Minibinder variants against translation initiation factor 6

The surface that this 67-residue minibinder covers on translation initiation factor 6 is made mostly of loops, with hydrophobic patches set among asparagines and charged side chains. All structures and changes in binding described here are computed, and none has been checked by experiment.

Target sequence: MLQLLDFNENPNIGIYCRTNDSIVFLQKSLSKKTKQVVGKILDVKVLELCIADSTIIGSLLTFNSSGAIVTAFATAETFSALEEQGLRVFPIRDVINAAGNDILANDHGALVHPDLKNTTVKKISETLDVPVHKGTIASLGTVGMTAVVTNKGCLCHPKTTVEEKQQLEKVFDVDVMIGTVNHGFPMIGSGLVANTKGAIIGKMTTGIEMGRIEEALGFLE

Starting design: GNVNLDVLLPYVEEEIVRKAVRYAKVQVLKNKEGRVLLIVEYKNEKGNTVFFDVFYDKQAREIIARL

Folding the sequences together gives this model.
């Protein structure tokens, strides 16, 4: 199920939100009605989260069904909230610290910023319980925002190379398509929040873009 | 405050900055150990945040020194 939705008139909703197939983490400032719509469309439990005194959950957190990678500036309250959901938690202390921007994960694999230290990569793999590969999407290391991946499909930046696309398909065990969000914006993760059951997308998104999203994420079935 | 986008270009995709971003705001956080986190909000003409970057310690200090 695909739903157009802005957060407080901002169509870049993926900056403020992260989801898997069981949980969505949202900022506290959203209205009760908005939170209820998100939970219904994604068919998940809705939890409020604050990371590093900030609402940019989508940039600071990546998680799958096994674990969560979060900035080292996350508080003990944030760690406890994630652990209460049964997630392993790793606070990343690498030079590359925007866990949501720099890590792309599903339950089959992860792609991470190529400048991460190998010791950090090992910790990510242990935490997420998946193989981890270094790579880029459209030659960018911010792989968590240049694409959105679920356990069912992937939509990525329109400048993704053939080689990058092949790597994504292998790492995540899904088909991969190219597209845009919010009327031509190439950073997919900034405007699209999706799992295998549904997606929310910023209101600037066109009908052509929505059709591509539905095809890529397998909602046309 | 608002910052000069040219300083940030080596650390961000230039096409996004040129097409979607008009200015940036920065927030500097420092923990008890003296580590630094730089949060950069990229904003459009309406003041909506379209993207974020986060830089940790060494890179954060390098960028701050150029601001």
């Amino acid at each position: 199920m695909l739903q157009l939705l802005d957060f407080n008139e901002n169509p870049n909703i993926g900056i403020y939100c992260r989801t898997n197939d069981s949980i969505v983490f949202l900022q506290k400032s959203l209205s009760k009605k908005t939170k209820q719509v998100v939970g219904k469309i994604l068919d998940v439990k809705v939890l409020e989260l604050c990371i590093a005194d900030s609402t940019i959950i989508g940039s600071l957190l990546t998680f799958n069904s096994s674990g969560a990678i979060v900035t080292a500036f996350a508080t003990a309250e944030t760690f406890s909230a994630l652990e209460e959901q049964g997630l392993r938690v790793f606070p990343i202390r690498d030079v590359i610290n925007a866990a949501g921007n720099d890590i792309l994960a599903n339950d089959h694999g992860a792609l991470v910023h190529p400048d991460l230290k190998n010791t950090t990569v090992k910790k990510i793999s242990e935490t997420l319980d998946v193989p981890v590969h270094k790579g880029t999407i459209a030659s960018l290391g911010t792989v968590g925002m240049t694409a959105v991946v679920t356990n069912k499909g992937c939509l990525c930046h329109p400048k993704t190379t053939v080689e990058e696309k092949q790597q994504l398909e292998k790492v995540f065990d899904v088909d991969v398509m190219i597209g845009t969000v919010n009327h031509g914006f190439p950073m997919i993760g900034s405007g699209l929040v999706a799992n295998t059951k549904g997606a929310i997308i910023g209101k600037m998104t066109t009908g052509i873009e929505m059709g591509r999203i539905e095809e890529a994420l397998g909602f046309l079935e | 405050g608002n910052v000069n986008l040219d300083v940030l270009l080596p650390y961000v995709e230039e096409e996004i900055v040129r097409k979607a971003v008009r200015y940036a705001k920065v927030q500097v956080l420092k923990n008890k150990e003296g580590r630094v986190l730089l949060i950069v909000e990229y904003k459009n003409e309406k003041g909506n945040t379209v993207f974020f970057d986060v830089f940790y310690d060494k890179q954060a200090r390098e960028i701050i020194a150029r601001l």

At the start, the binder's third strand lays F51 against target M145 and M187, F52 against target I15, Y16 and I56, and V54 against target A98. Binder L29, N31, L37 and Y56 gather around target F73. On the binder's second helix, I16 and A20 cover target F185, while E15 forms a salt bridge with target K159.

Design 1. I39Y+T49Q+D53N underperforms the starting design in silico. The original residues make only light contact: second-strand I39 with target I56, loop residue T49 with target N10, N12, I15 and Y16, and third-strand D53 with target N101. The variant cannot be placed reliably on the target. The larger tyrosine and glutamine may crowd the interface, but no single mutation can be blamed.

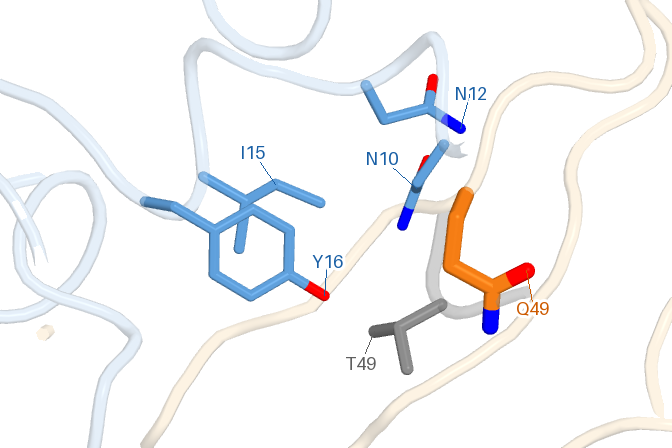
T49Q, with the old side chain in gray, the new one in orange, and target N10, N12, I15 and Y16 in blue. The close-ups each come from a single predicted structure, whose polar contacts are dashed; the description keeps to bonds found in a majority of the models.

Design 2. With F52A, predicted affinity is lower than for the starting design. The phenylalanine rests against target I15, Y16 and I56, and its backbone hydrogen bonds to target N101. Alanine could keep the backbone bond but offers much less hydrophobic surface. Lost packing is a plausible cost in this sequence background, though the variant has no dependable bound model to confirm it.

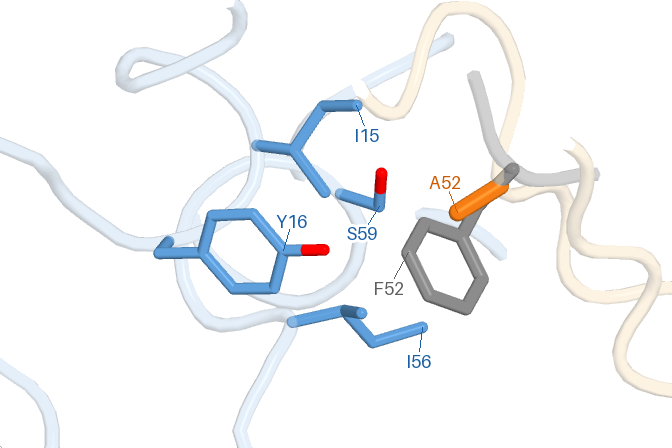
F52A beside target I15, Y16, I56 and S59.

Design 3. E13L is predicted to weaken binding relative to the start. The glutamate sits in the loop before the second helix and leans on target L140. Leucine might seem a natural partner for another leucine, yet no convincing bound arrangement emerges. The original contact does not explain the loss.

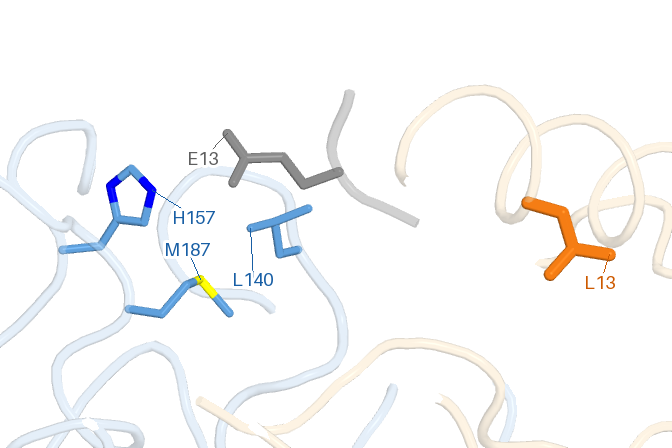
E13L with target L140, H157 and M187.

Design 4. V50I leaves predicted affinity about the same. Either side chain at this third-strand position only grazes target N12, I15, F185 and S190, so the extra carbon appears to add little. Elsewhere, binder E15 gains packing with target P186 and binder K19 with target F185, while binder I16 loses target M187. The mutation is not kept.

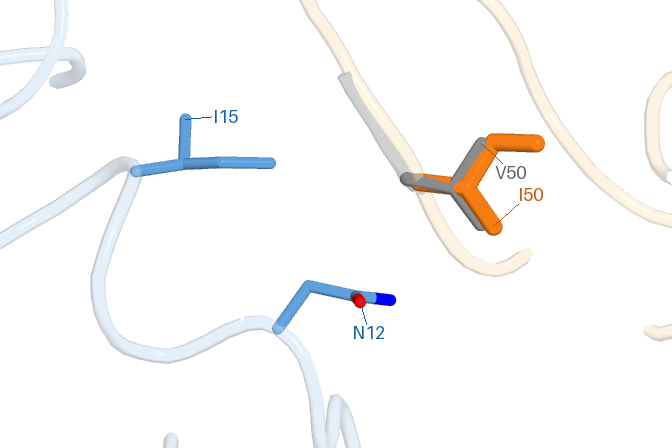
V50I near target N12 and I15.

Design 5. K30A+L37V is predicted to destabilize the complex. In the starting design, first-strand K30 brushes target F73 and second-strand L37 sits against the same ring. A shorter valine may fail to reach it, but the mutations come together and the variant's placement is uncertain. The start remains the best design so far.

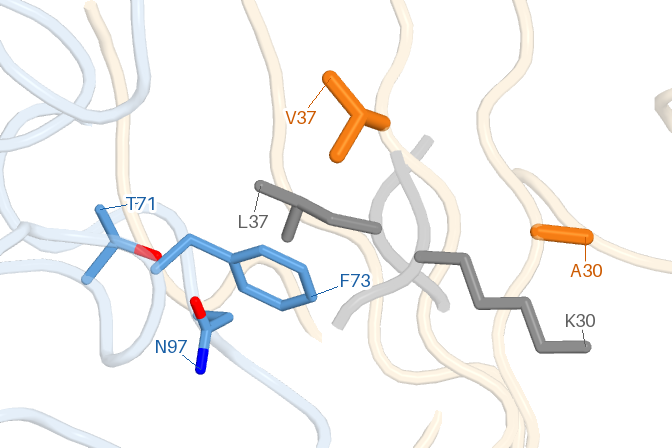
K30A and L37V with target T71, F73 and N97.

Design 6. E14D+N48E+V54S outperforms the starting design in silico. Loop residue E14 has no steady contact, whereas D14 lies against target L140 and M187 and hydrogen bonds to target H157. In another loop, E48 packs with target N10 and P11, where N48 only skims target E9 and P11. Binder S54 trades valine's contact with target A98 for a hydrogen bond to target N97. Elsewhere, binder V17 gains target F185 and M187, and binder T49 bonds to target Y16; binder I16, F51 and F52 lose target M187, M145 and I15, respectively. Short polar side chains meeting polar partners may account for the gain, though the credit cannot be divided. All three mutations are carried forward.

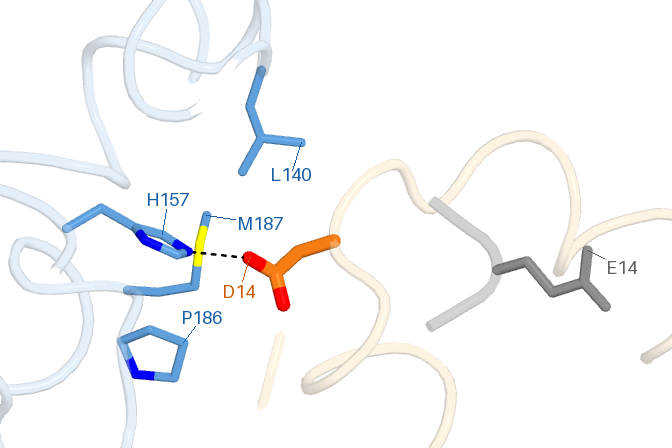
E14D among target L140, H157, P186 and M187.

Design 7. Predicted affinity is far lower for L37V+E41R+F51V than for design 6. In that design, binder L37 contacts target F73, binder F51 covers target T142 and M187, and second-strand E41 just reaches target I56. The valines remove hydrophobic bulk at separate patches, and arginine reverses a charge. Any of these could matter, and there is no trustworthy bound model to distinguish them.

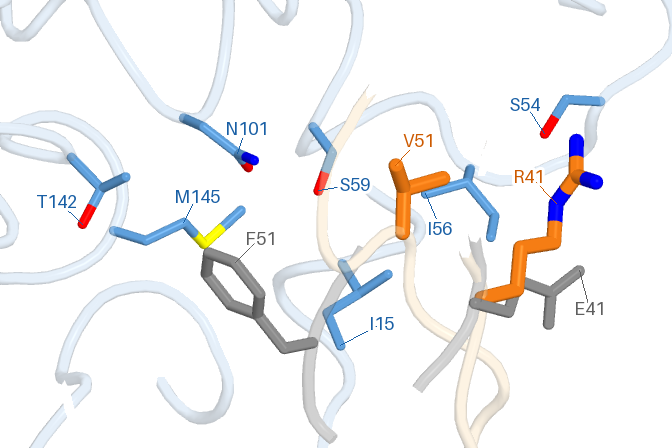
F51V and E41R with target I15, I56, N101, T142 and M145.

Design 8. N31I+S54L is predicted to weaken binding sharply against design 6. Binder N31, on the first strand, normally lies against target F73, and binder S54 hydrogen bonds to target N97. Leucine has no hydroxyl for that bond and needs more room. This is a possible cause, but the variant's position is unresolved and N31I may contribute.

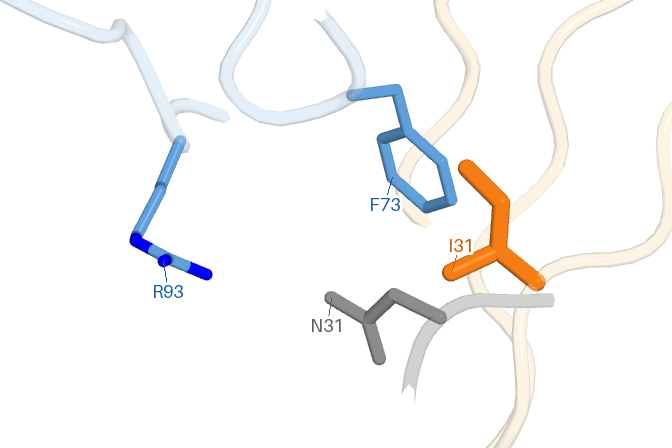
N31I next to target F73 and R93.

Design 9. E33Q+L37F+E48D underperforms design 6 in silico by a wide margin. Before mutation, loop residue E33 has no lasting target contact, binder L37 meets target F73, and binder E48 meets target N10 and P11. Aromatic rings can pack well together, but a rigid phenylalanine may not fit the space that leucine fills. With several mutations and no reliable placement, this remains a guess.

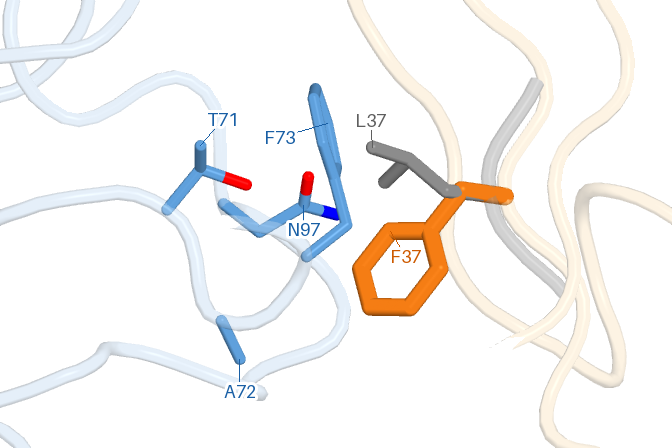
L37F with target T71, A72, F73 and N97.

Design 10. D53S has lower predicted affinity than design 6. Binder D53 lies close to target D102, so removing its negative charge might be expected to ease repulsion. Serine makes only glancing contact with target N101, while binder V50 gains packing with target F185. These contacts do not readily explain the decline, and the aspartate stays.

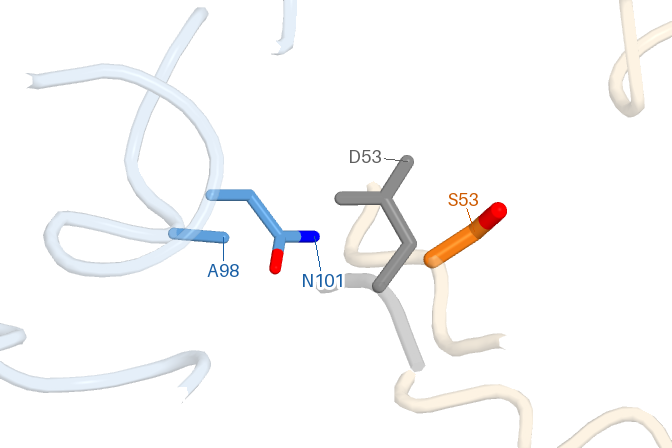
Binder D53S near target A98 and N101.

Design 11. R35E is predicted to stabilize the complex greatly compared with design 6. Arginine at this second-strand position hardly engages target F73, whereas glutamate forms a salt bridge with target R93. The reversal puts a complementary charge beside the target's arginine, which is the likely source of the gain because this is the only mutation. This becomes the best design so far.

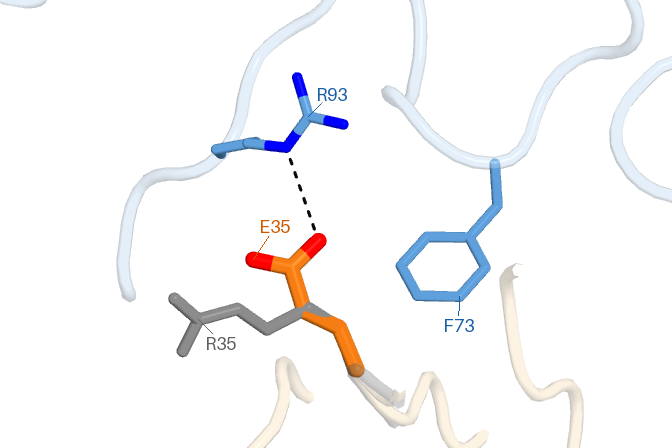
R35E with target F73 and R93.

Design 12. E48D performs about as well as design 11 in silico. The shorter loop side chain keeps its negative charge and its packing with target N10 but gives up target P11. That proline contact therefore seems to be worth little. Glutamate is retained.

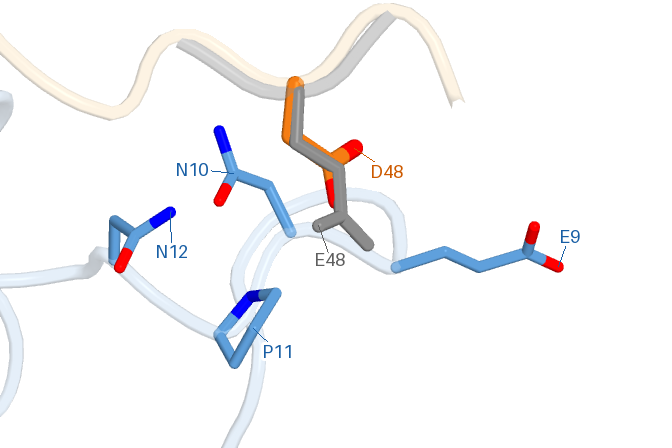
E48D beside target E9, N10, P11 and N12.

Design 13. With binder S54E, predicted affinity is much lower than for design 11. Serine's hydrogen bonding to target N97, including a backbone bond, gives way to glutamate packing against target L60, N97 and A98. The new side chain touches more of the target, but probably pays for the lost bonds and for bringing a charge against nonpolar groups. Binder D53 is no longer close to target D102, and any relief from that does not compensate.

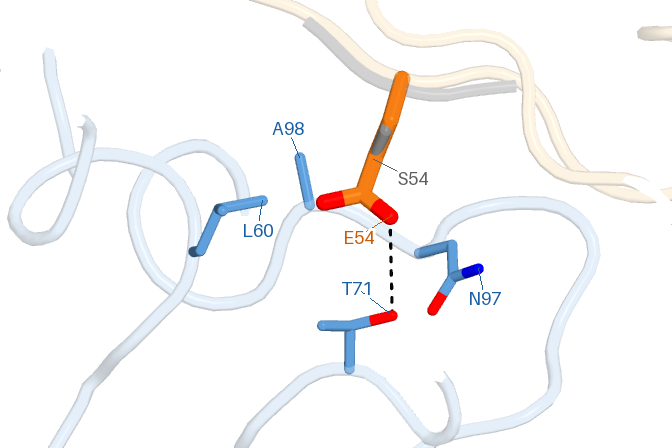
Binder S54E among target L60, T71, N97 and A98.

Design 14. E48K+F52A is predicted to strengthen binding greatly over design 11. Binder position 48 shifts its packing from target N10 and P11 to target E9 and N10. A positive charge may suit the acidic E9, although no salt bridge appears. Binder A52 loses the ring's contacts with target S59 and L60 but keeps target I56 and the backbone bond to target N101. Elsewhere, binder Q27 gains hydrogen bonds to target D53, including its backbone, and binder E35 settles against target F73. The smaller residue may let the sheet seat differently. However, F52A alone underperforms in design 2, so either its effect depends on the surrounding sequence or lysine outweighs its cost. Both mutations are carried forward.

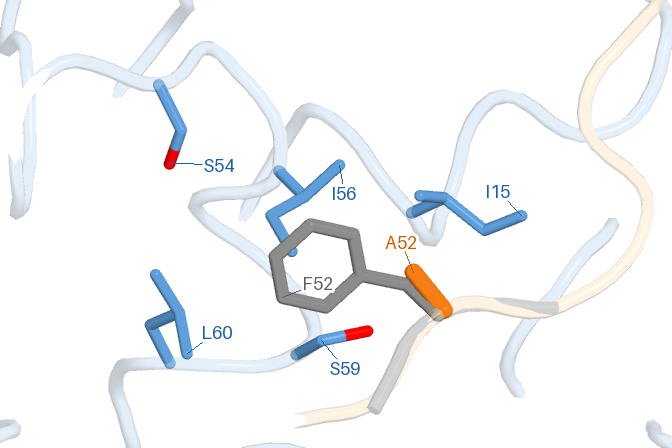
F52A with target I15, S54, I56, S59 and L60.

Design 15. K30L makes no appreciable difference to predicted affinity relative to design 14. Leucine, like lysine, only brushes target F73. Added hydrophobicity seems to bring nothing at a position so marginal to the interface, and lysine stays.

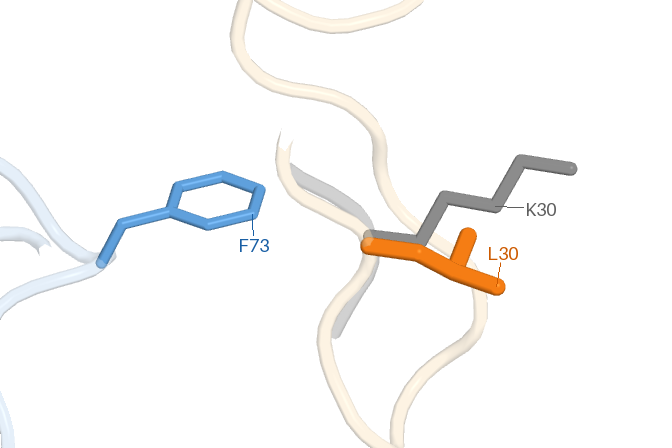
K30L near target F73.

Design 16. D53Y+S54M is predicted to destabilize the complex severely. In design 14, binder D53 hydrogen bonds to target N101 despite the nearby target D102, and binder S54 bonds to target N97. The variant has no well-defined bound position. Neighboring bulky residues probably disrupt this close polar fit, though their separate effects are unknown.

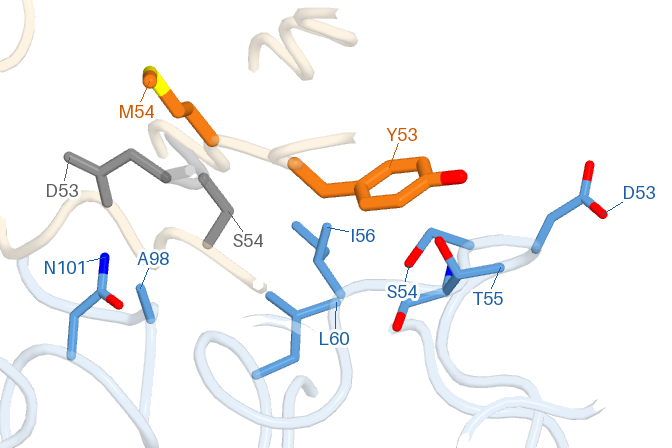
Binder D53Y and S54M with target I56, L60, A98 and N101.

Design 17. V50I, now made in design 14, leaves predicted affinity essentially unchanged. Isoleucine keeps valine's faint contacts with target N12, I15 and F185 and just reaches target S190, while binder F51 gains packing with target M145. As in design 4, the position appears to accept either branched side chain. Valine is kept.

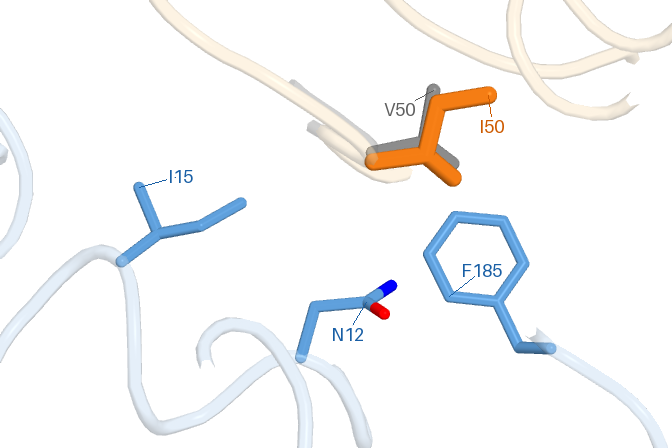
V50I with target N12, I15 and F185.

Design 18. I16D+K32L+K48F is roughly level with design 14 in silico. Helix position 16 contacts target P186 as either isoleucine or aspartate, and loop position 32 has no steady contact either way. Binder F48 keeps target E9 and N10 and adds target P11. Binder F51 gains contact with target N101, while binder T49 loses its backbone bond to target N10. A positive charge at binder position 48 may thus be dispensable, although opposing effects could cancel. None of these mutations is kept.

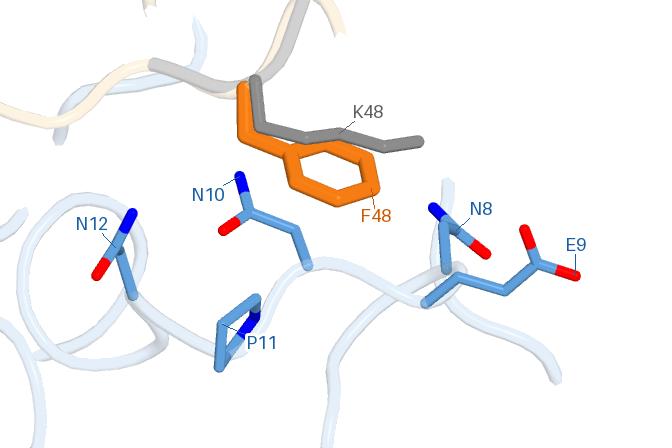
K48F alongside target N8, E9, N10, P11 and N12.

The best design overall is design 14, which carries E14D+R35E+N48K+F52A+V54S relative to the start. Its predicted affinity is far higher than the starting design's, and its interface is modeled with confidence.

Final design: GNVNLDVLLPYVEDEIVRKAVRYAKVQVLKNKEGEVLLIVEYKNEKGKTVFADSFYDKQAREIIARL

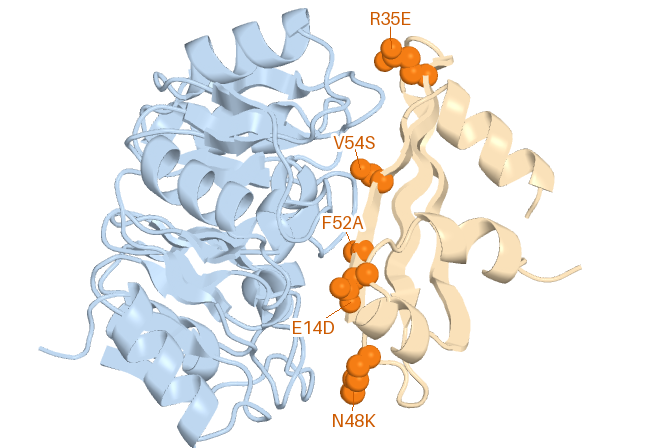
The whole final complex, with the target in pale blue, the binder in pale orange and the side chains that differ from the start as orange spheres.

On this target, the predictions favor a binder that surrounds target F73 and offers a negative charge to target R93. Binder L29, N31, L37 and Y56 supply the packing, and E35 supplies the charge, the only gain traced to a single mutation. Along the third strand, they favor short polar side chains: binder D53 for target N101 and binder S54 for target N97. Binder position 52 bonds to target N101 through its backbone, and alanine serves there in the final sequence, though not in the starting one.

Around this core, the favored model pairs binder D14 with target H157, hydrophobic binder V17 with target F185 and M187, binder Q27 with target D53, and binder T49 with target N10, N12 and Y16. Binder position 48, beside target E9, appears to accept lysine or phenylalanine. The separate worth of these contacts is unresolved.

The predictions argue against glutamate at binder position 54, serine at 53 and leucine at 13. Bulky hydrophobic residues at 54 and replacements of binder L37 or F51 also look unfavorable, though that evidence comes only from combined mutations. Extra hydrophobicity at the lightly engaged binder positions 30 and 50 brings no predicted benefit.